Scientist: This site mixes greasy leucine, isoleucine and tryptophan side chains with charged aspartates and arginines. How does a binder cover the former without stranding the latter away from water? The target is a sucrose-phosphatase C-terminal domain-containing protein from Caldilineaceae, and the starting design is a 67-residue minibinder.

Target: MDTHPAIREVIELHDFFQAWLTAALPNDEITFARFAETTDPDFTLITPDGTVLDHAAVSGWIRSAHGSRLGSRLWTTDHAVRYADAGCVLVTYHEWQTRDGVTTCRISSALFAAGDAAPNGLLWRHVHETWIATG

Starting design: GLTPAQRREYVRQADEAMPQLRAAHRALKRVIREQGSPNTPDARRLQRRIRGIERVLFPLLDAKGYL

The two are predicted to dock like this:
Amino acid sequence: MDTHPAIREVIELHDFFQAWLTAALPNDEITFARFAETTDPDFTLITPDGTVLDHAAVSGWIRSAHGSRLGSRLWTTDHAVRYADAGCVLVTYHEWQTRDGVTTCRISSALFAAGDAAPNGLLWRHVHETWIATG
Amino acid sequence: GLTPAQRREYVRQADEAMPQLRAAHRALKRVIREQGSPNTPDARRLQRRIRGIERVLFPLLDAKGYL
Repeated sequence: MDTHPAIREVIELHDFFQAWLTAALPNDEITFARFAETTDPDFTLITPDGTVLDHAAVSGWIRSAHGSRLGSRLWTTDHAVRYADAGCVLVTYHEWQTRDGVTTCRISSALFAAGDAAPNGLLWRHVHETWIATG
Repeated sequence: GLTPAQRREYVRQADEAMPQLRAAHRALKRVIREQGSPNTPDARRLQRRIRGIERVLFPLLDAKGYL
């Protein structure tokens, strides 16, 4: 069974984040490129509380967070392609994290643009996150 | 866990810091272009300013659990 490339990218980038945050990967620029080269330069992210971050802020934040979540887990579920054409794909998914014994979940919408050089042929263009109850 | 009031204050502080961070990044790009190097005194001063803003901003984002 073939997984949609955008769903694969969601899963793989979040696997990268777990490995990065838990220091399972080296803290260097070649390793960081997995994030940096798969996001559009105009990428924006809306956090669950409504803060809008641009590419530079998100990049700096992820770079600074290497090894900051030892023992944490981060994974995604319930992926669904909501729209797809030749130029863009919209996916929704749940992102789960456990940190210090606490589990959180957010539902996220991710908009992708085509990016032939990217690992899955797609560039992250925009993400909007919303907290959902886990208890 | 943050109270609702604490969460609102963290969002407010982050929203205030973001314009400063964007402006500092634009200024750094301009200086590097004009002076031809990221290692000039002006560029290094802007890099220190960026790190200073990040030291305030990133713990606020981390405390809210966004990453």

Colleague: Every structure here is a computed model of the two proteins together, so every outcome is a prediction rather than a measurement. Each design makes replacements in the best binder so far, the reference, and is compared with it.

Scientist: What does Asp15Asn do, in the binder's first helix?

Colleague: The starting design has no reliable placement on the target, so Asp15 has no contacts to read. The new design ranks higher and becomes the reference. Asn15 hydrogen-bonds to target Thr51, on a strand. A neutral amide may suit this spot because it can both donate and accept hydrogen bonds and is easier to bury than a carboxylate.

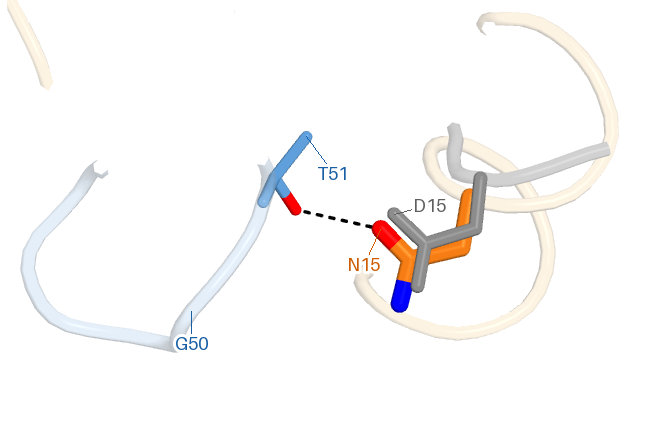
Asp15Asn beside target Gly50 and Thr51, with the old side chain gray, the new one orange and target residues blue. Here and below, any dashes link polar atoms that lie close in one sampled model; some don't hold up in repeat predictions, and the text doesn't count them.

Scientist: What about Arg7His + Met18Tyr + Asp62Gly + Leu67Pro?

Colleague: Binder Arg7 and Asp62 form salt bridges with target Asp49 and Arg69, respectively. Met18 rests on target Leu53 and Ala57, and the terminal Leu67 on target Trp61 and Ile62. This design ranks far lower, with no dependable pose. Both charge pairing and nonpolar packing probably suffer, but no single replacement can be blamed.

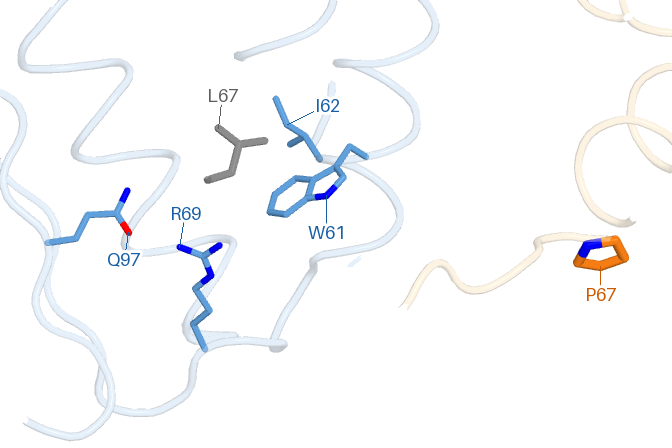
Leu67Pro laid onto the reference pose, near target Trp61, Ile62, Arg69 and Gln97.

Scientist: How does Arg22Ile fare?

Colleague: Arg22, in the first helix, lies against target Asp54. The design ranks far lower, and its placement is uncertain. In this reference, a long, positive side chain may help locate the helix beside that acidic residue.

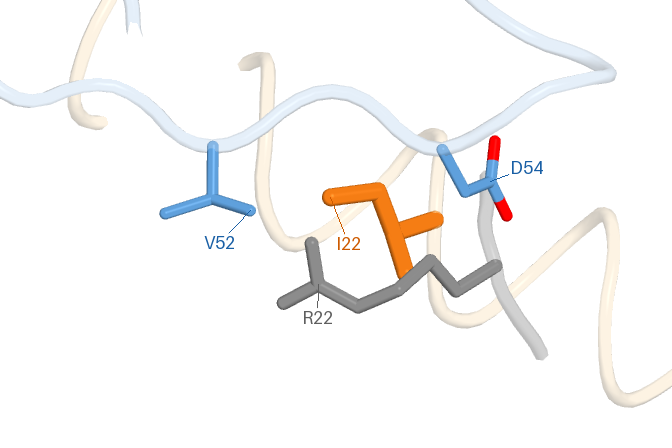
Arg22Ile with target Val52 and Asp54.

Scientist: And His25Arg, a turn further along?

Colleague: His25 touches Ala56 on a target helix. With arginine the design ranks lower. It settles into no clear arrangement, so there are no new contacts to explain why.

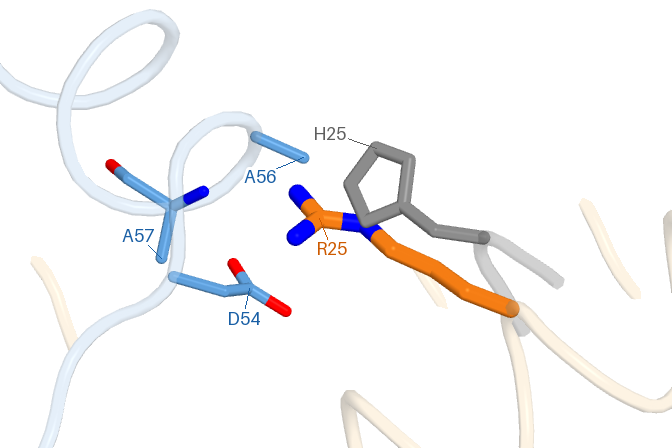
His25Arg with target Asp54, Ala56 and Ala57.

Scientist: What happens with His25Arg + Ser37Asp + Gln47Arg + Asp62Gly?

Colleague: His25 meets target Ala56, and Asp62, in the second helix, pairs with target Arg69. The binder's loop residue Ser37 and second-helix Gln47 make no lasting contact. The combination ranks far lower and cannot be placed reliably. Losing the salt bridge could contribute, as could putting a flexible glycine in a helix, though neither effect is isolated.

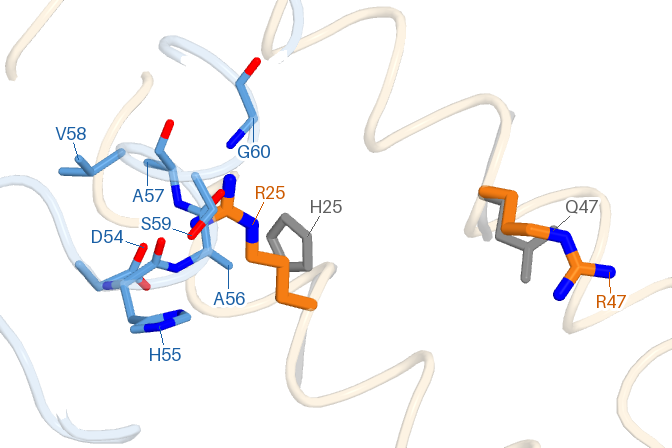
Gln47Arg and His25Arg laid onto the reference pose, with target residues Asp54 through Gly60.

Scientist: Suppose the only replacement is Leu67Gly?

Colleague: Leu67 ends the binder's tail, nestling against target Trp61 and Ile62 while its backbone hydrogen-bonds to target Arg69 and Gln97. Glycine ranks far lower, leaving the pose unresolved. It keeps the backbone groups, which suggests that the side chain helps hold the tail in place.

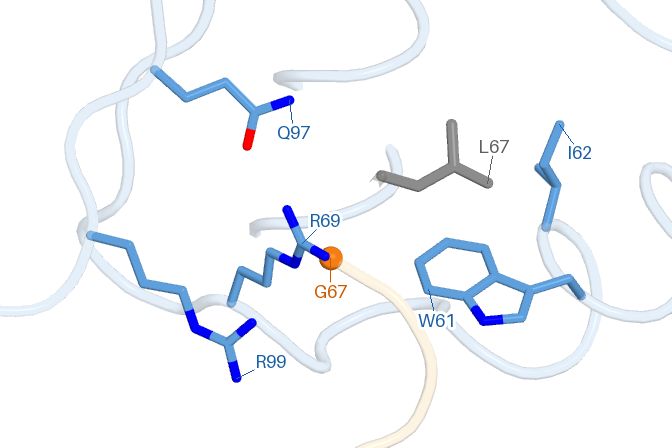
Leu67Gly laid onto the reference pose, near target Trp61, Ile62, Arg69, Gln97 and Arg99.

Scientist: How about Met18Asn + Arg22Leu + Asp62Trp + Leu67Trp?

Colleague: In order, the old residues meet the target at Leu53 and Ala57, at Asp54, at Arg69, and around Trp61 and Ile62. The result ranks far lower, without a convincing complex. The tryptophans may crowd the site, and asparagine is a poor match for a greasy patch, but their effects cannot be separated.

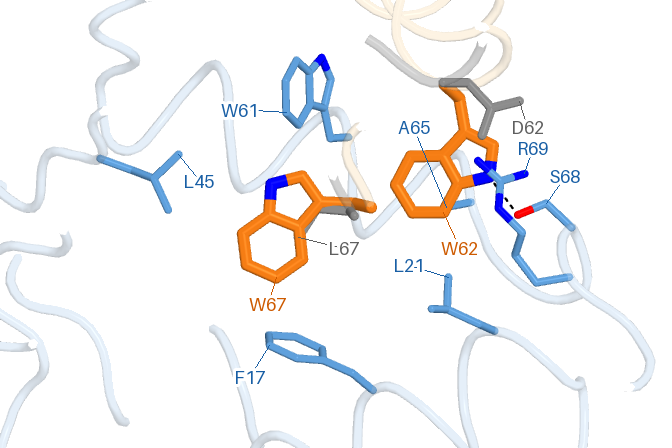
Leu67Trp and Asp62Trp among target residues including Leu21, Leu45, Trp61 and Arg69.

Scientist: What does Tyr66His do in the tail?

Colleague: Tyr66 lies against target Thr47, Pro48, Asp49 and Trp131. It hydrogen-bonds to that aspartate and, through its backbone, to target Arg106. Histidine ranks lower, with no trustworthy placement. Its ring may present polar atoms in unsuitable directions, although that is only a guess.

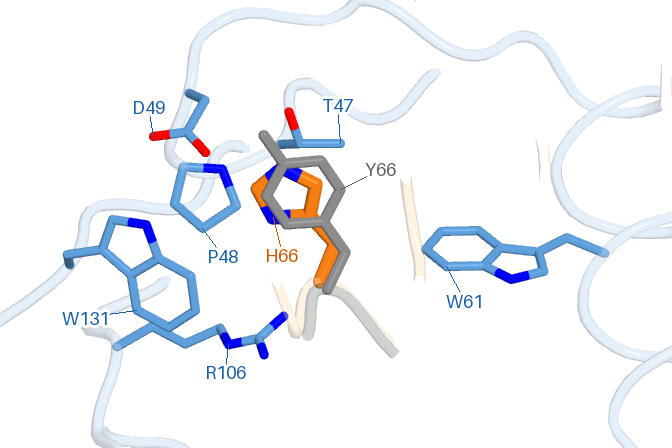
Tyr66His with target Thr47, Pro48, Asp49, Trp61, Arg106 and Trp131.

Scientist: And Pro19Ala?

Colleague: Pro19 sits within the first helix and has no persistent target contact. The design ranks higher, so Ala19 joins Asn15 in the reference. Alanine has no steady partner either. The benefit is probably indirect: it restores the backbone hydrogen-bond donor that proline lacks, which could steady the helix.

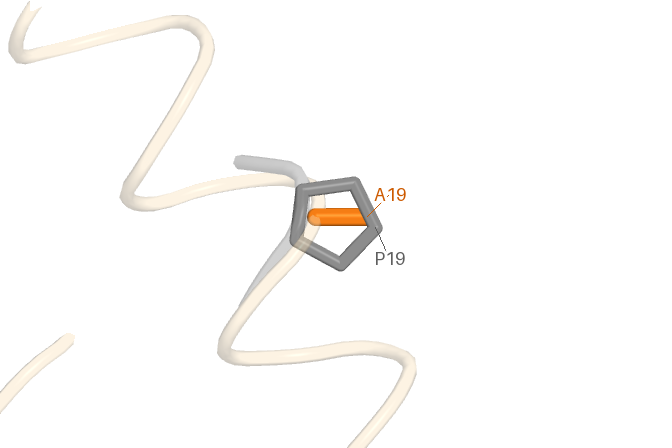
Pro19Ala, with no target residue close enough to be drawn.

Scientist: How does His25Arg do on this reference?

Colleague: His25 still leans on target Ala56, and again the replacement ranks lower. Arg25 keeps that contact, and binder Ala14 now reaches target Thr51. These contacts do not account for the drop.

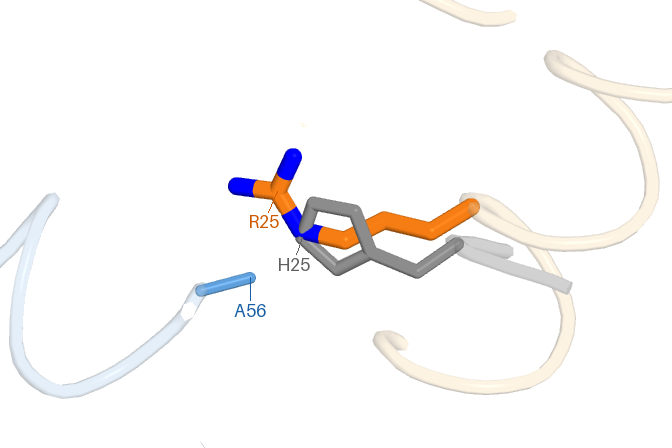
His25Arg beside target Ala56.

Scientist: And Arg22Ile, with Ala19 present?

Colleague: Here Arg22 hydrogen-bonds to the backbone of target Val52. Isoleucine ranks far lower, and the binder has no well-defined position. A hydrocarbon side chain cannot supply that bond, which may matter in this particular sequence.

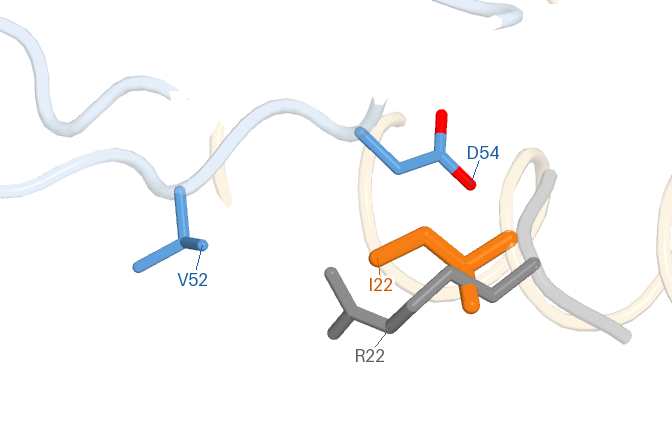
Arg22Ile near target Val52 and Asp54.

Scientist: What comes of Pro38Thr?

Colleague: Pro38 lies in the loop between the binder's helices, without a steady target partner. The ranking is about the same, and the reference keeps proline. Thr38 also stays out of the interface, and the loop seems to accommodate either residue.

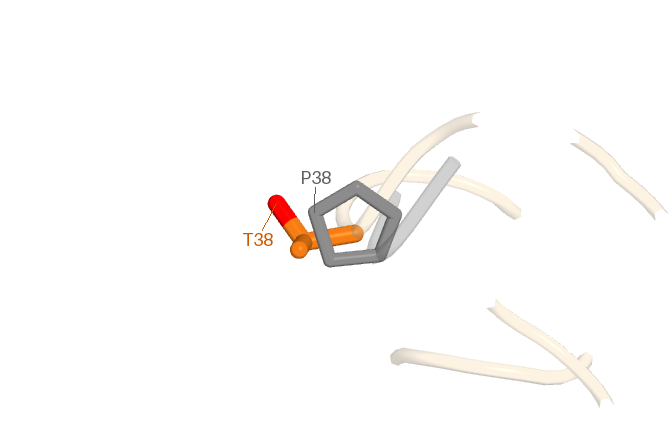
Pro38Thr, with no target residue near enough to show.

Scientist: What about Leu67Asn?

Colleague: In this reference, Leu67 touches target Leu21 and Trp61, with a backbone hydrogen bond to target Gln97. The design ranks lower. Asn67 lies against target Arg69 and Arg99 instead, and binder Asp62 loses a hydrogen bond to target Trp61. The amide apparently favors polar neighbors and gives up the greasy patch that leucine covers.

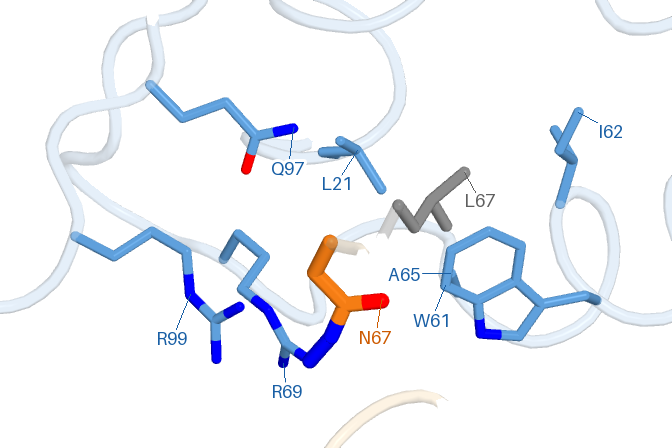
Leu67Asn with target residues including Leu21, Trp61, Arg69, Gln97 and Arg99.

Scientist: How does Val11Thr + Arg22Ile + His25Arg + Lys64Leu fare?

Colleague: In the first helix, Val11 touches target Asp49, Arg22 bonds to the backbone of target Val52, and His25 meets target Ala56. Lys64, in the second, only grazes target Asp49, Thr51 and Trp131. This design ranks far higher, and all four replacements enter the reference.

Thr11 and Arg25 keep their predecessors' partners, while Ile22 just brushes target Asp54 and Leu64 skims target Asp49 and Trp131. Binder Arg7 gains contact with target Trp131, Tyr66 gains a hydrogen bond to target Thr47, and Leu67 loses its bond to target Gln97.

Since Arg22Ile and His25Arg each rank lower alone, their effects may depend on context, or be outweighed. Threonine could be a better neighbor for aspartate, and leucine easier to bury than lysine, but the credit belongs to the set.

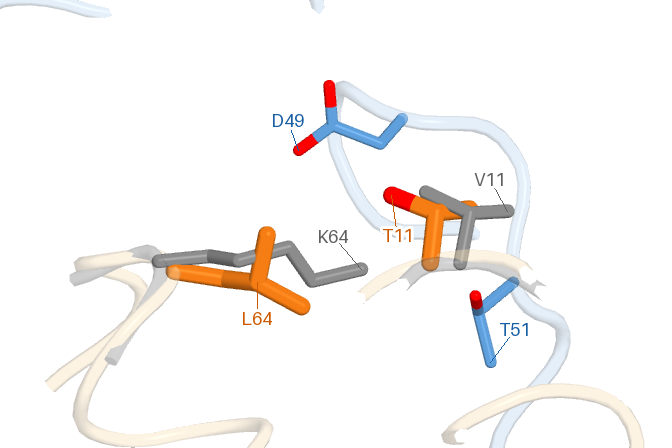
Val11Thr and Lys64Leu with target Asp49 and Thr51.

Scientist: What happens with Arg7Tyr + Met18Phe + Phe58Tyr + Gly65Glu?

Colleague: Arg7 pairs with target Asp49 and touches target Trp131, while Met18 covers target Leu53 and Ala57. Phe58 lies over target Gly60, Trp61 and Ser64, and the backbone of Gly65 bonds to target Arg106. The design ranks far lower, and no reliable pose emerges. A lost salt bridge, bulkier side chains or a tail less able to turn could each be responsible.

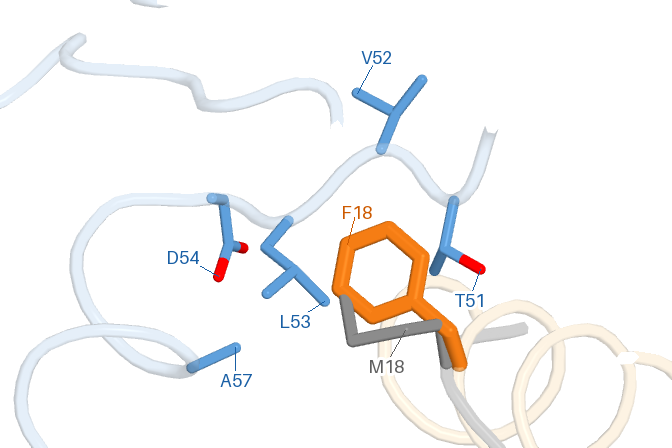
Met18Phe with target Thr51, Val52, Leu53, Asp54 and Ala57.

Scientist: And Phe58Leu alone?

Colleague: From the second helix, Phe58 spreads across the target helix at Gly60, Trp61 and Ser64. Leucine ranks lower. It still touches target Gly60 and Trp61 but misses Ser64. Binder Asp62 loses its backbone bond to target Arg99, although Arg25 gains a salt bridge with target Asp54. A broad ring probably covers the flat surface around the glycine better.

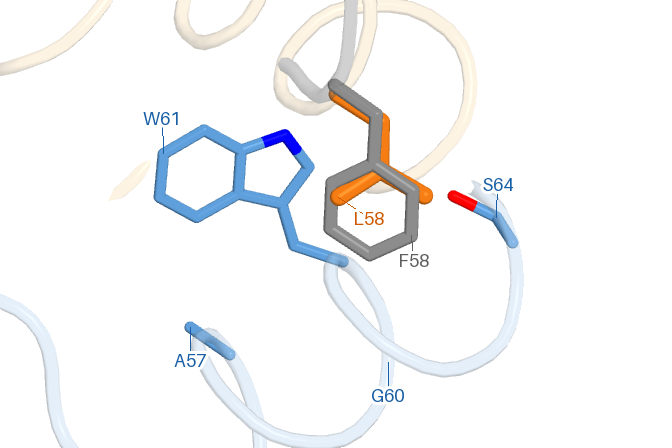
Phe58Leu with target Ala57, Gly60, Trp61 and Ser64.

Scientist: What does Tyr66Ser do?

Colleague: Tyr66 now contacts target Thr47, Pro48, Asp49, Trp61 and Trp131, hydrogen-bonding to the threonine and aspartate, with its backbone bonded to target Arg106. The ranking is essentially unchanged, and tyrosine stays in the reference.

Ser66 retains the backbone bond and touches target Thr47. Binder Leu67 leaves target Leu21 for Leu45 and Leu53 and regains its bond to target Gln97, while Arg7 loses target Trp131. Repacking of the tail may make up for the missing ring.

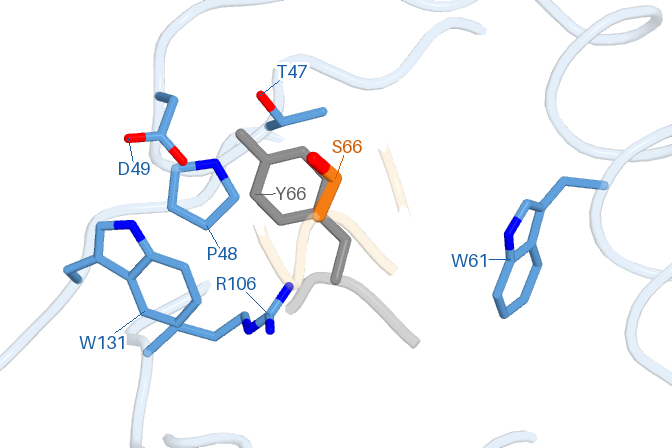
Tyr66Ser with target Thr47, Pro48, Asp49, Trp61, Arg106 and Trp131.

Scientist: Which design is best overall?

Colleague: The one carrying Val11Thr + Asp15Asn + Pro19Ala + Arg22Ile + His25Arg + Lys64Leu. It ranks far higher than the start, and its interface is predicted with confidence.

Its sequence is: GLTPAQRREYTRQANEAMAQLIAARRALKRVIREQGSPNTPDARRLQRRIRGIERVLFPLLDALGYL

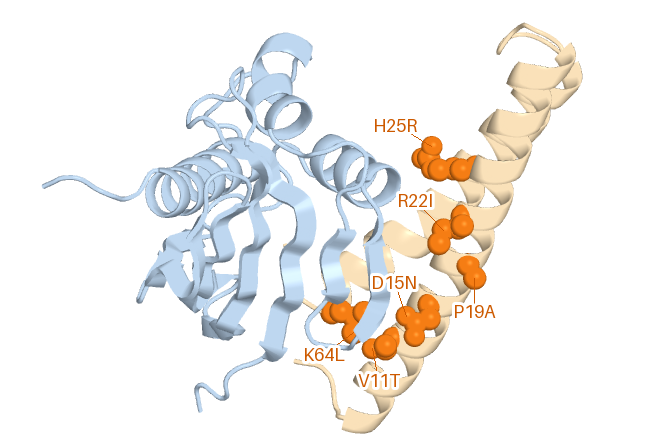
The whole final complex, with the target pale blue, the binder pale orange and side chains that differ from the start as orange spheres.

Scientist: So what does this target want from a binder?

Colleague: The predictions favor a nonpolar center, with binder Met18, Leu21, Phe58 and Leu61 covering the target around Leu53, Ala57 and Trp61. Phenylalanine suits position 58 better than leucine. At the tail, they favor a greasy Leu67 against target Leu21, Trp61 and Ile62.

Around that center, the favored design supplies polar partners: positive Arg7 for target Asp49, neutral Asn15 for target Thr51, and negative Asp62 for target Arg69, though neither charged residue is ever replaced alone. The backbone of binder Gly65 and Tyr66 engages target Arg106, and serine can stand in for that tyrosine.

The predictions argue against aspartate at binder position 15, proline at 19, histidine at 66, and glycine or asparagine at 67. They also disfavor Arg22Ile or His25Arg made singly, and favor them here only together, alongside Thr11 and Leu64.